# Side-chain replacements in a minibinder against a Drosophila MD-2-related protein

The target is an MD-2-related lipid-recognition domain-containing protein from Drosophila.

Target sequence: MRSMWLRVLQMLLGLWLTLADARLLKFTNVKCLELPTNAGFSRYEYCRLKVVRRNQVELSLKVSLLELPITNLTTRLQCFQRSDGYRPFIYNILFDFCKLMAARKYRISFERFIFDAVRQHSNFNHSCPWREDHMTVERYALDFTKVNMPVPAGVYRLDFTFYAYGIARTLTQVYFEKLE

Starting binder sequence: STKEKLEREYNIISRLEMDVLIIQSILKNPNVSKEDRKQLEKELAEKRKEALGHAAEFFKLYPIIWQ

All structures and outcomes here are computed predictions, unconfirmed by experiment.

## Val20→Asp

For this binder, Val20→Asp in the first helix is predicted to be binding-neutral, and the starting design remains the reference, the best design so far. Valine rests against target Leu15, whereas the charged aspartate finds no lasting partner. New hydrogen bonds from other binder residues to target Arg7 and the Ile90 backbone may offset the lost packing.

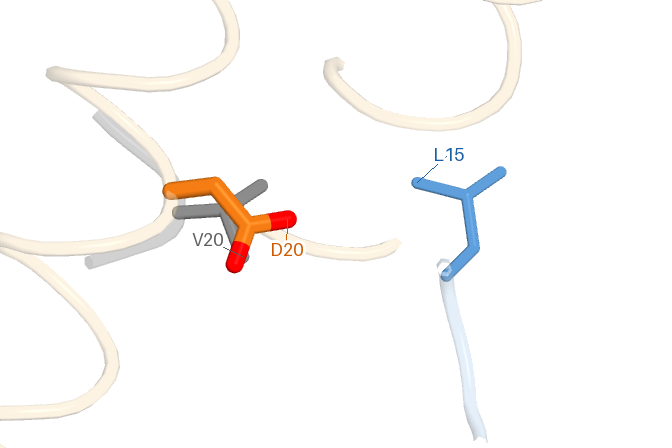
Val20→Asp beside target Leu15, with the old side chain in gray, the new in orange and the target in blue. Dashes in these pictures mark polar contacts in a single prediction; the text counts only contacts that most of the models share.

## Ser25→Trp

After Ser25→Trp, the binder is expected to hold the target more loosely than the reference does. This first-helix serine only grazes target Phe113 and Lys146. Tryptophan may be too bulky here, although the mutant cannot be placed reliably enough to tell.

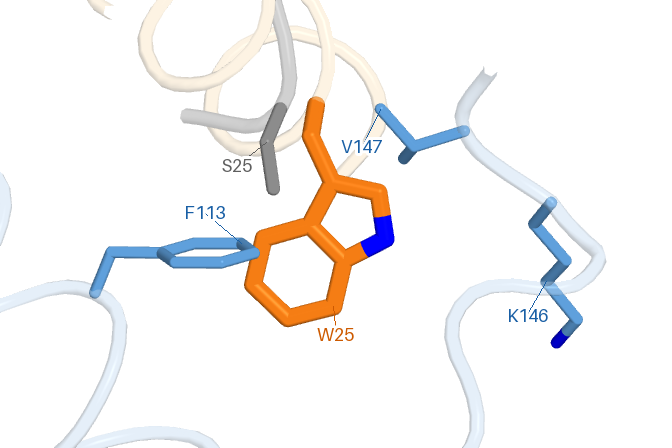
Ser25→Trp with target Phe113, Lys146 and Val147.

## Ile26→Trp

With Ile26→Trp, predicted affinity is maintained, and the reference stands. The side chain, late in the first helix, exchanges target Tyr106 for Ile108 in the same loop, while binder Asp19 gains a hydrogen bond to target Tyr91. One nonpolar contact apparently substitutes for another.

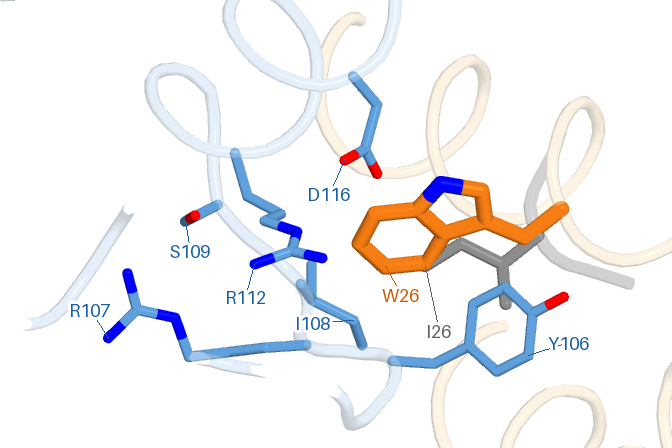
Ile26→Trp with target Tyr106, Arg107 and Ile108.

## Asp36→Pro

After Asp36→Pro, the binder shows a computed loss in affinity relative to the reference. The aspartate makes only glancing contact with target Lys105, and the mutant's binding geometry is uncertain. Proline, which lacks a backbone amide hydrogen, may disturb the second helix in which it sits.

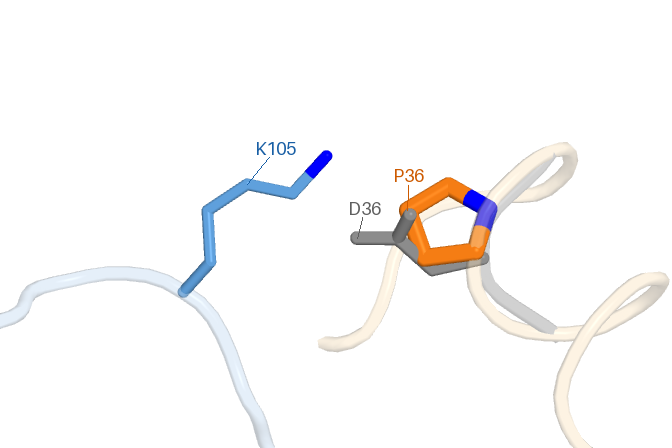
Asp36→Pro near target Lys105, with the mutant laid onto the reference pose.

## Ile22→Leu

Ile22→Leu seems to hurt predicted binding. From the first helix, isoleucine nestles among target Ile108, Phe110 and Phe113, while the mutant yields no dependable arrangement. Since leucine has the same size but branches differently, this hydrophobic patch probably selects for shape.

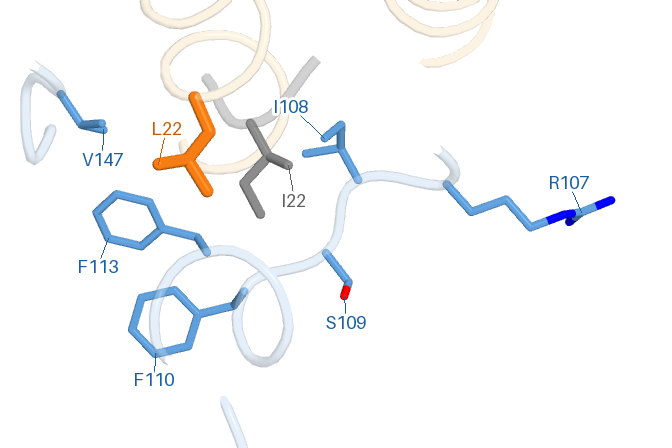
Ile22→Leu among target Ile108, Phe110 and Phe113.

## Ile26→Lys

For this binder, Ile26→Lys is predicted to hinder binding. Isoleucine leans on target Tyr106, but the lysine's contacts cannot be assigned with confidence. Because the larger tryptophan is tolerated here, charge is a likelier cause than size.

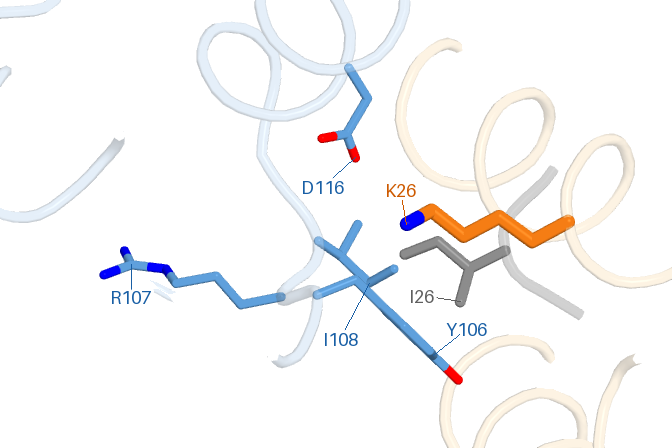
Ile26→Lys with target Tyr106, Arg107, Ile108 and Asp116.

## Glu43→Val

After Glu43→Val in the second helix, the binder is expected to hold the target more tightly, and this mutant becomes the reference. Glutamate lies against target Ile108, which valine scarcely reaches. Binder Leu21 and Ser25 now meet target Phe113, and binder Ile26 meets target Ile108, although some contacts with target Tyr106 and Leu15 disappear. Removing a charge beside the hydrophobic patch may let the first helix settle onto it.

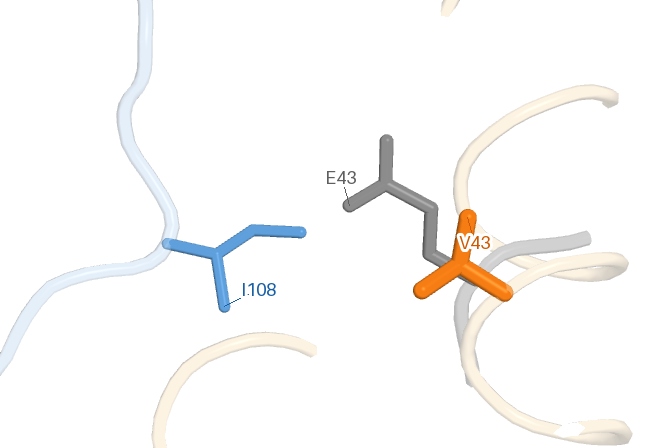
Glu43→Val beside target Ile108.

## Gln67→Phe

With Gln67→Phe at the binder's C-terminus, predicted affinity worsens. Glutamine has no stable partner, whereas phenylalanine lies against target Arg2. However, binder Leu21 and Ser25 leave target Phe113, and binder Tyr10 leaves target Pro152, losses that may outweigh the contacts gained.

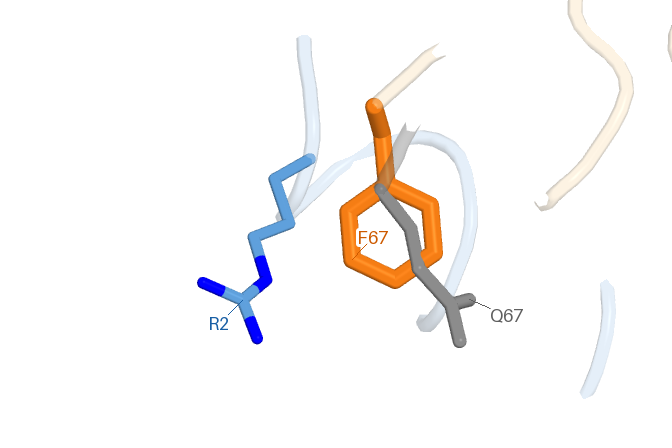
Gln67→Phe near target Arg2, with the earlier binder laid onto the new pose.

## Lys3→Leu

After Lys3→Leu, the binder shows a computed gain in affinity, and the replacement joins Val43 in the reference. At the start of the first helix, lysine rests on target Met1, which leucine only brushes. Farther along, binder Leu21 gains contact with target Val147. Leucine favors helices, but the local contacts do not explain the gain.

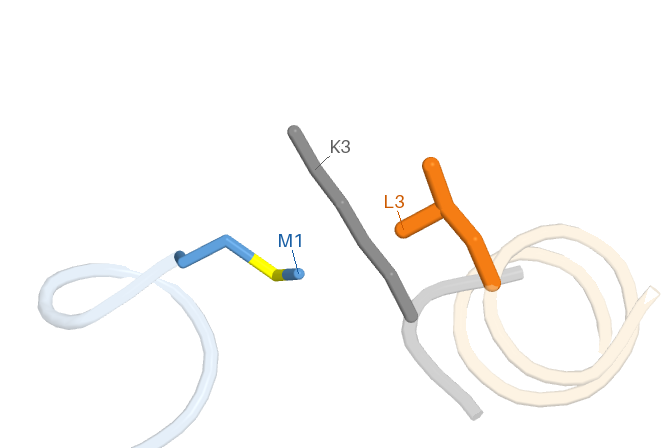
Lys3→Leu beside target Met1.

## Ile23→Met

Ile23→Met seems to hurt predicted binding severely. This first-helix isoleucine sits against target Ile108, and no trustworthy placement emerges for the mutant. Methionine is also nonpolar but longer and more flexible, which suggests that the contact depends on a compact, branched side chain.

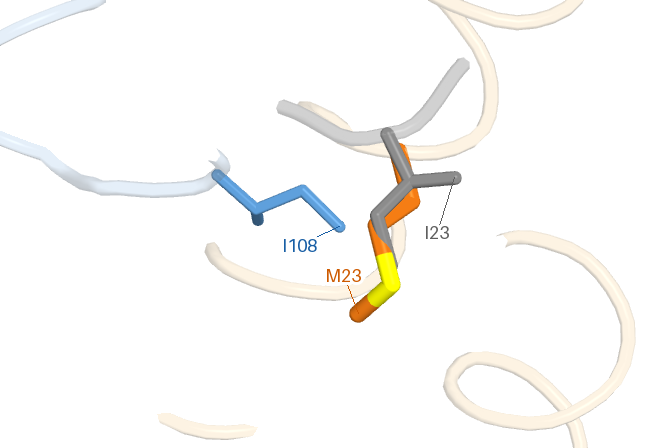
Ile23→Met beside target Ile108.

## Phe59→Trp

For this binder, Phe59→Trp in the second helix is modelled as binding-neutral, and it is not retained. Phenylalanine covers Trp5, Val8, Leu9 and Leu12 of the target's N-terminal helix, whereas tryptophan meets Leu12 and Leu15 in a shifted pose. The binder's first helix both gains and loses contacts along that target helix, and these changes apparently cancel.

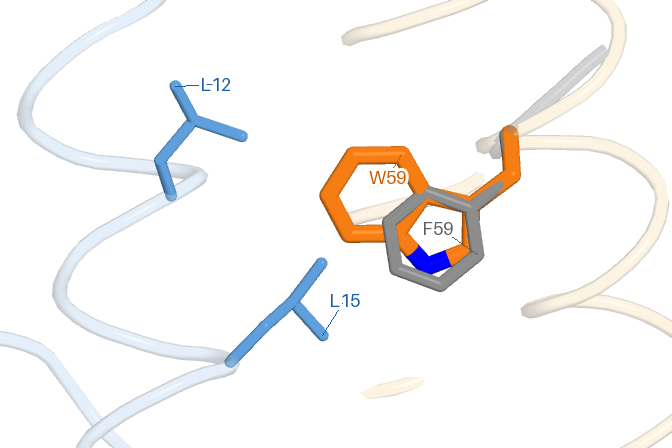
Phe59→Trp with target Leu12 and Leu15, the earlier binder laid onto the new pose.

## Ser14→Ile

After Ser14→Ile in the first helix, the binder is predicted to hold the target far more tightly, and the mutant becomes the reference. Serine only skims Phe89 and Ile90 in a target loop, while isoleucine packs against Ile90. The pose also shifts: binder Leu3 and Leu6 gain contacts on the target's N-terminal helix as binder Tyr10 leaves target Met4, Val8 and Pro152. A larger nonpolar side chain plausibly suits this hydrophobic loop better than a hydroxyl, though the rearrangement may also contribute.

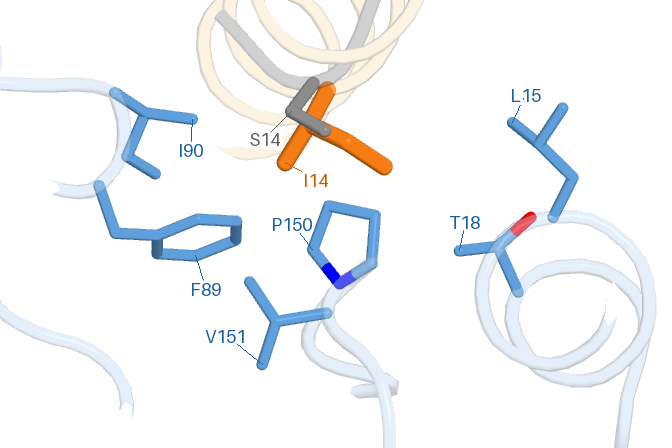
Ser14→Ile with target Phe89, Ile90 and Pro150, the earlier binder laid onto the new pose.

## Leu21→Phe

With Leu21→Phe in the first helix, computed affinity is maintained, and the reference keeps leucine. Leucine contacts target Val147 and Met149, while the ring reaches Phe113, Asn148, Met149 and Pro150. Binder Ser25 loses target Phe113, so the larger residue may mostly redistribute packing.

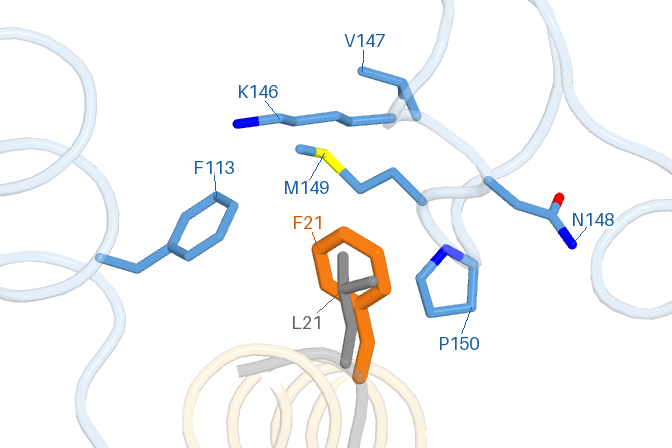
Leu21→Phe with target Phe113 and the stretch from Lys146 to Pro150.

## Phe58→Tyr

After Phe58→Tyr in the second helix, predicted affinity is on a par with that of the reference, which stays unchanged. Phenylalanine spans target Met11, Leu12 and Leu15, but the more polar tyrosine keeps only Leu12. Binder Leu6 and Tyr10 also lose contacts, so the packing does not explain the even outcome.

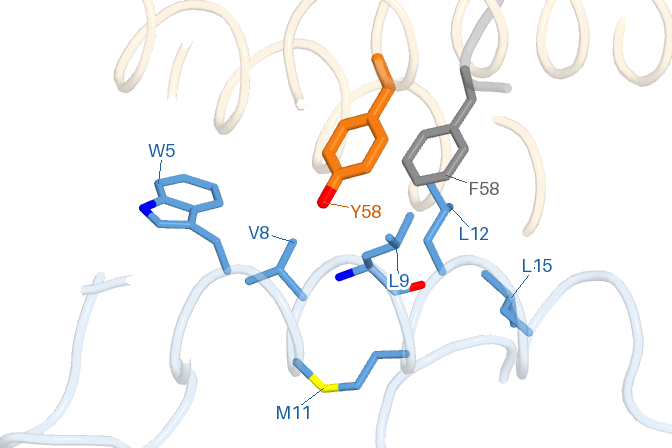
Phe58→Tyr with target Met11, Leu12 and Leu15.

## Val32→Ile

Val32→Ile seems not to matter for predicted binding and is not carried forward. In the loop between the binder's helices, valine has no persistent target contact, and isoleucine only just reaches target Tyr106. The added carbon probably buries too little surface to count.

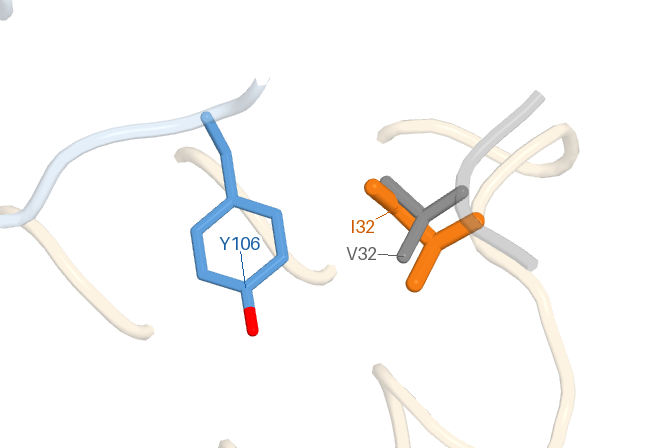
Val32→Ile near target Tyr106.

## Lys3→Leu, Ser14→Ile and Glu43→Val together

The best design carries these three replacements. It is predicted to bind far better than the starting design, through a confidently modelled interface.

Final binder sequence: STLEKLEREYNIIIRLEMDVLIIQSILKNPNVSKEDRKQLEKVLAEKRKEALGHAAEFFKLYPIIWQ

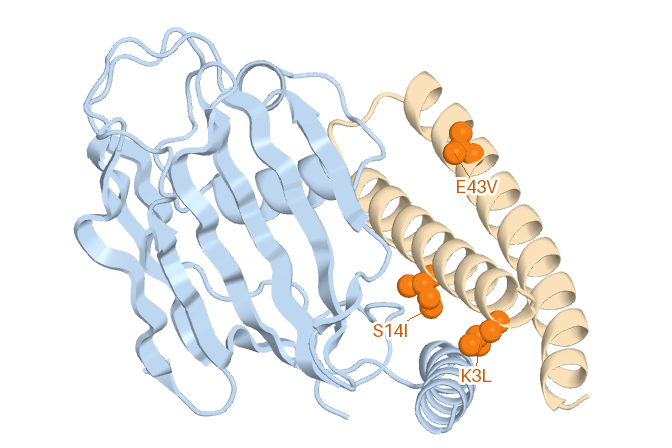
The final complex, with the target pale blue, the binder pale orange and the side chains that differ from the start as orange spheres.

The predictions favor a largely nonpolar binding face that covers three regions of the target. At target Ile90 and Tyr91, they favor isoleucine over serine at binder position 14. Alongside it, binder Arg15 hydrogen-bonds to the Ile90 backbone, and binder Met18 bridges target Tyr91, Phe110, Met149 and Pro150.

Around target Ile108, Phe110 and Phe113, shape appears to matter as much as hydrophobicity. The preferred binder has isoleucine at positions 22 and 23, a nonpolar residue at 26, valine over glutamate at 43, and either leucine or phenylalanine at 21.

The target's N-terminal helix seems more tolerant. It is covered by binder Leu3, Leu6, Tyr10, Ile13 and the second helix's aromatic residues, with tyrosine acceptable at 58 and tryptophan at 59. Binder Glu7 adds salt bridges to target Arg7 and Arg87.

In the binder, the predictions disfavor tryptophan at 25, lysine at 26, proline at 36 and phenylalanine at 67, as well as two seemingly conservative choices: leucine at 22 and, above all, methionine at 23.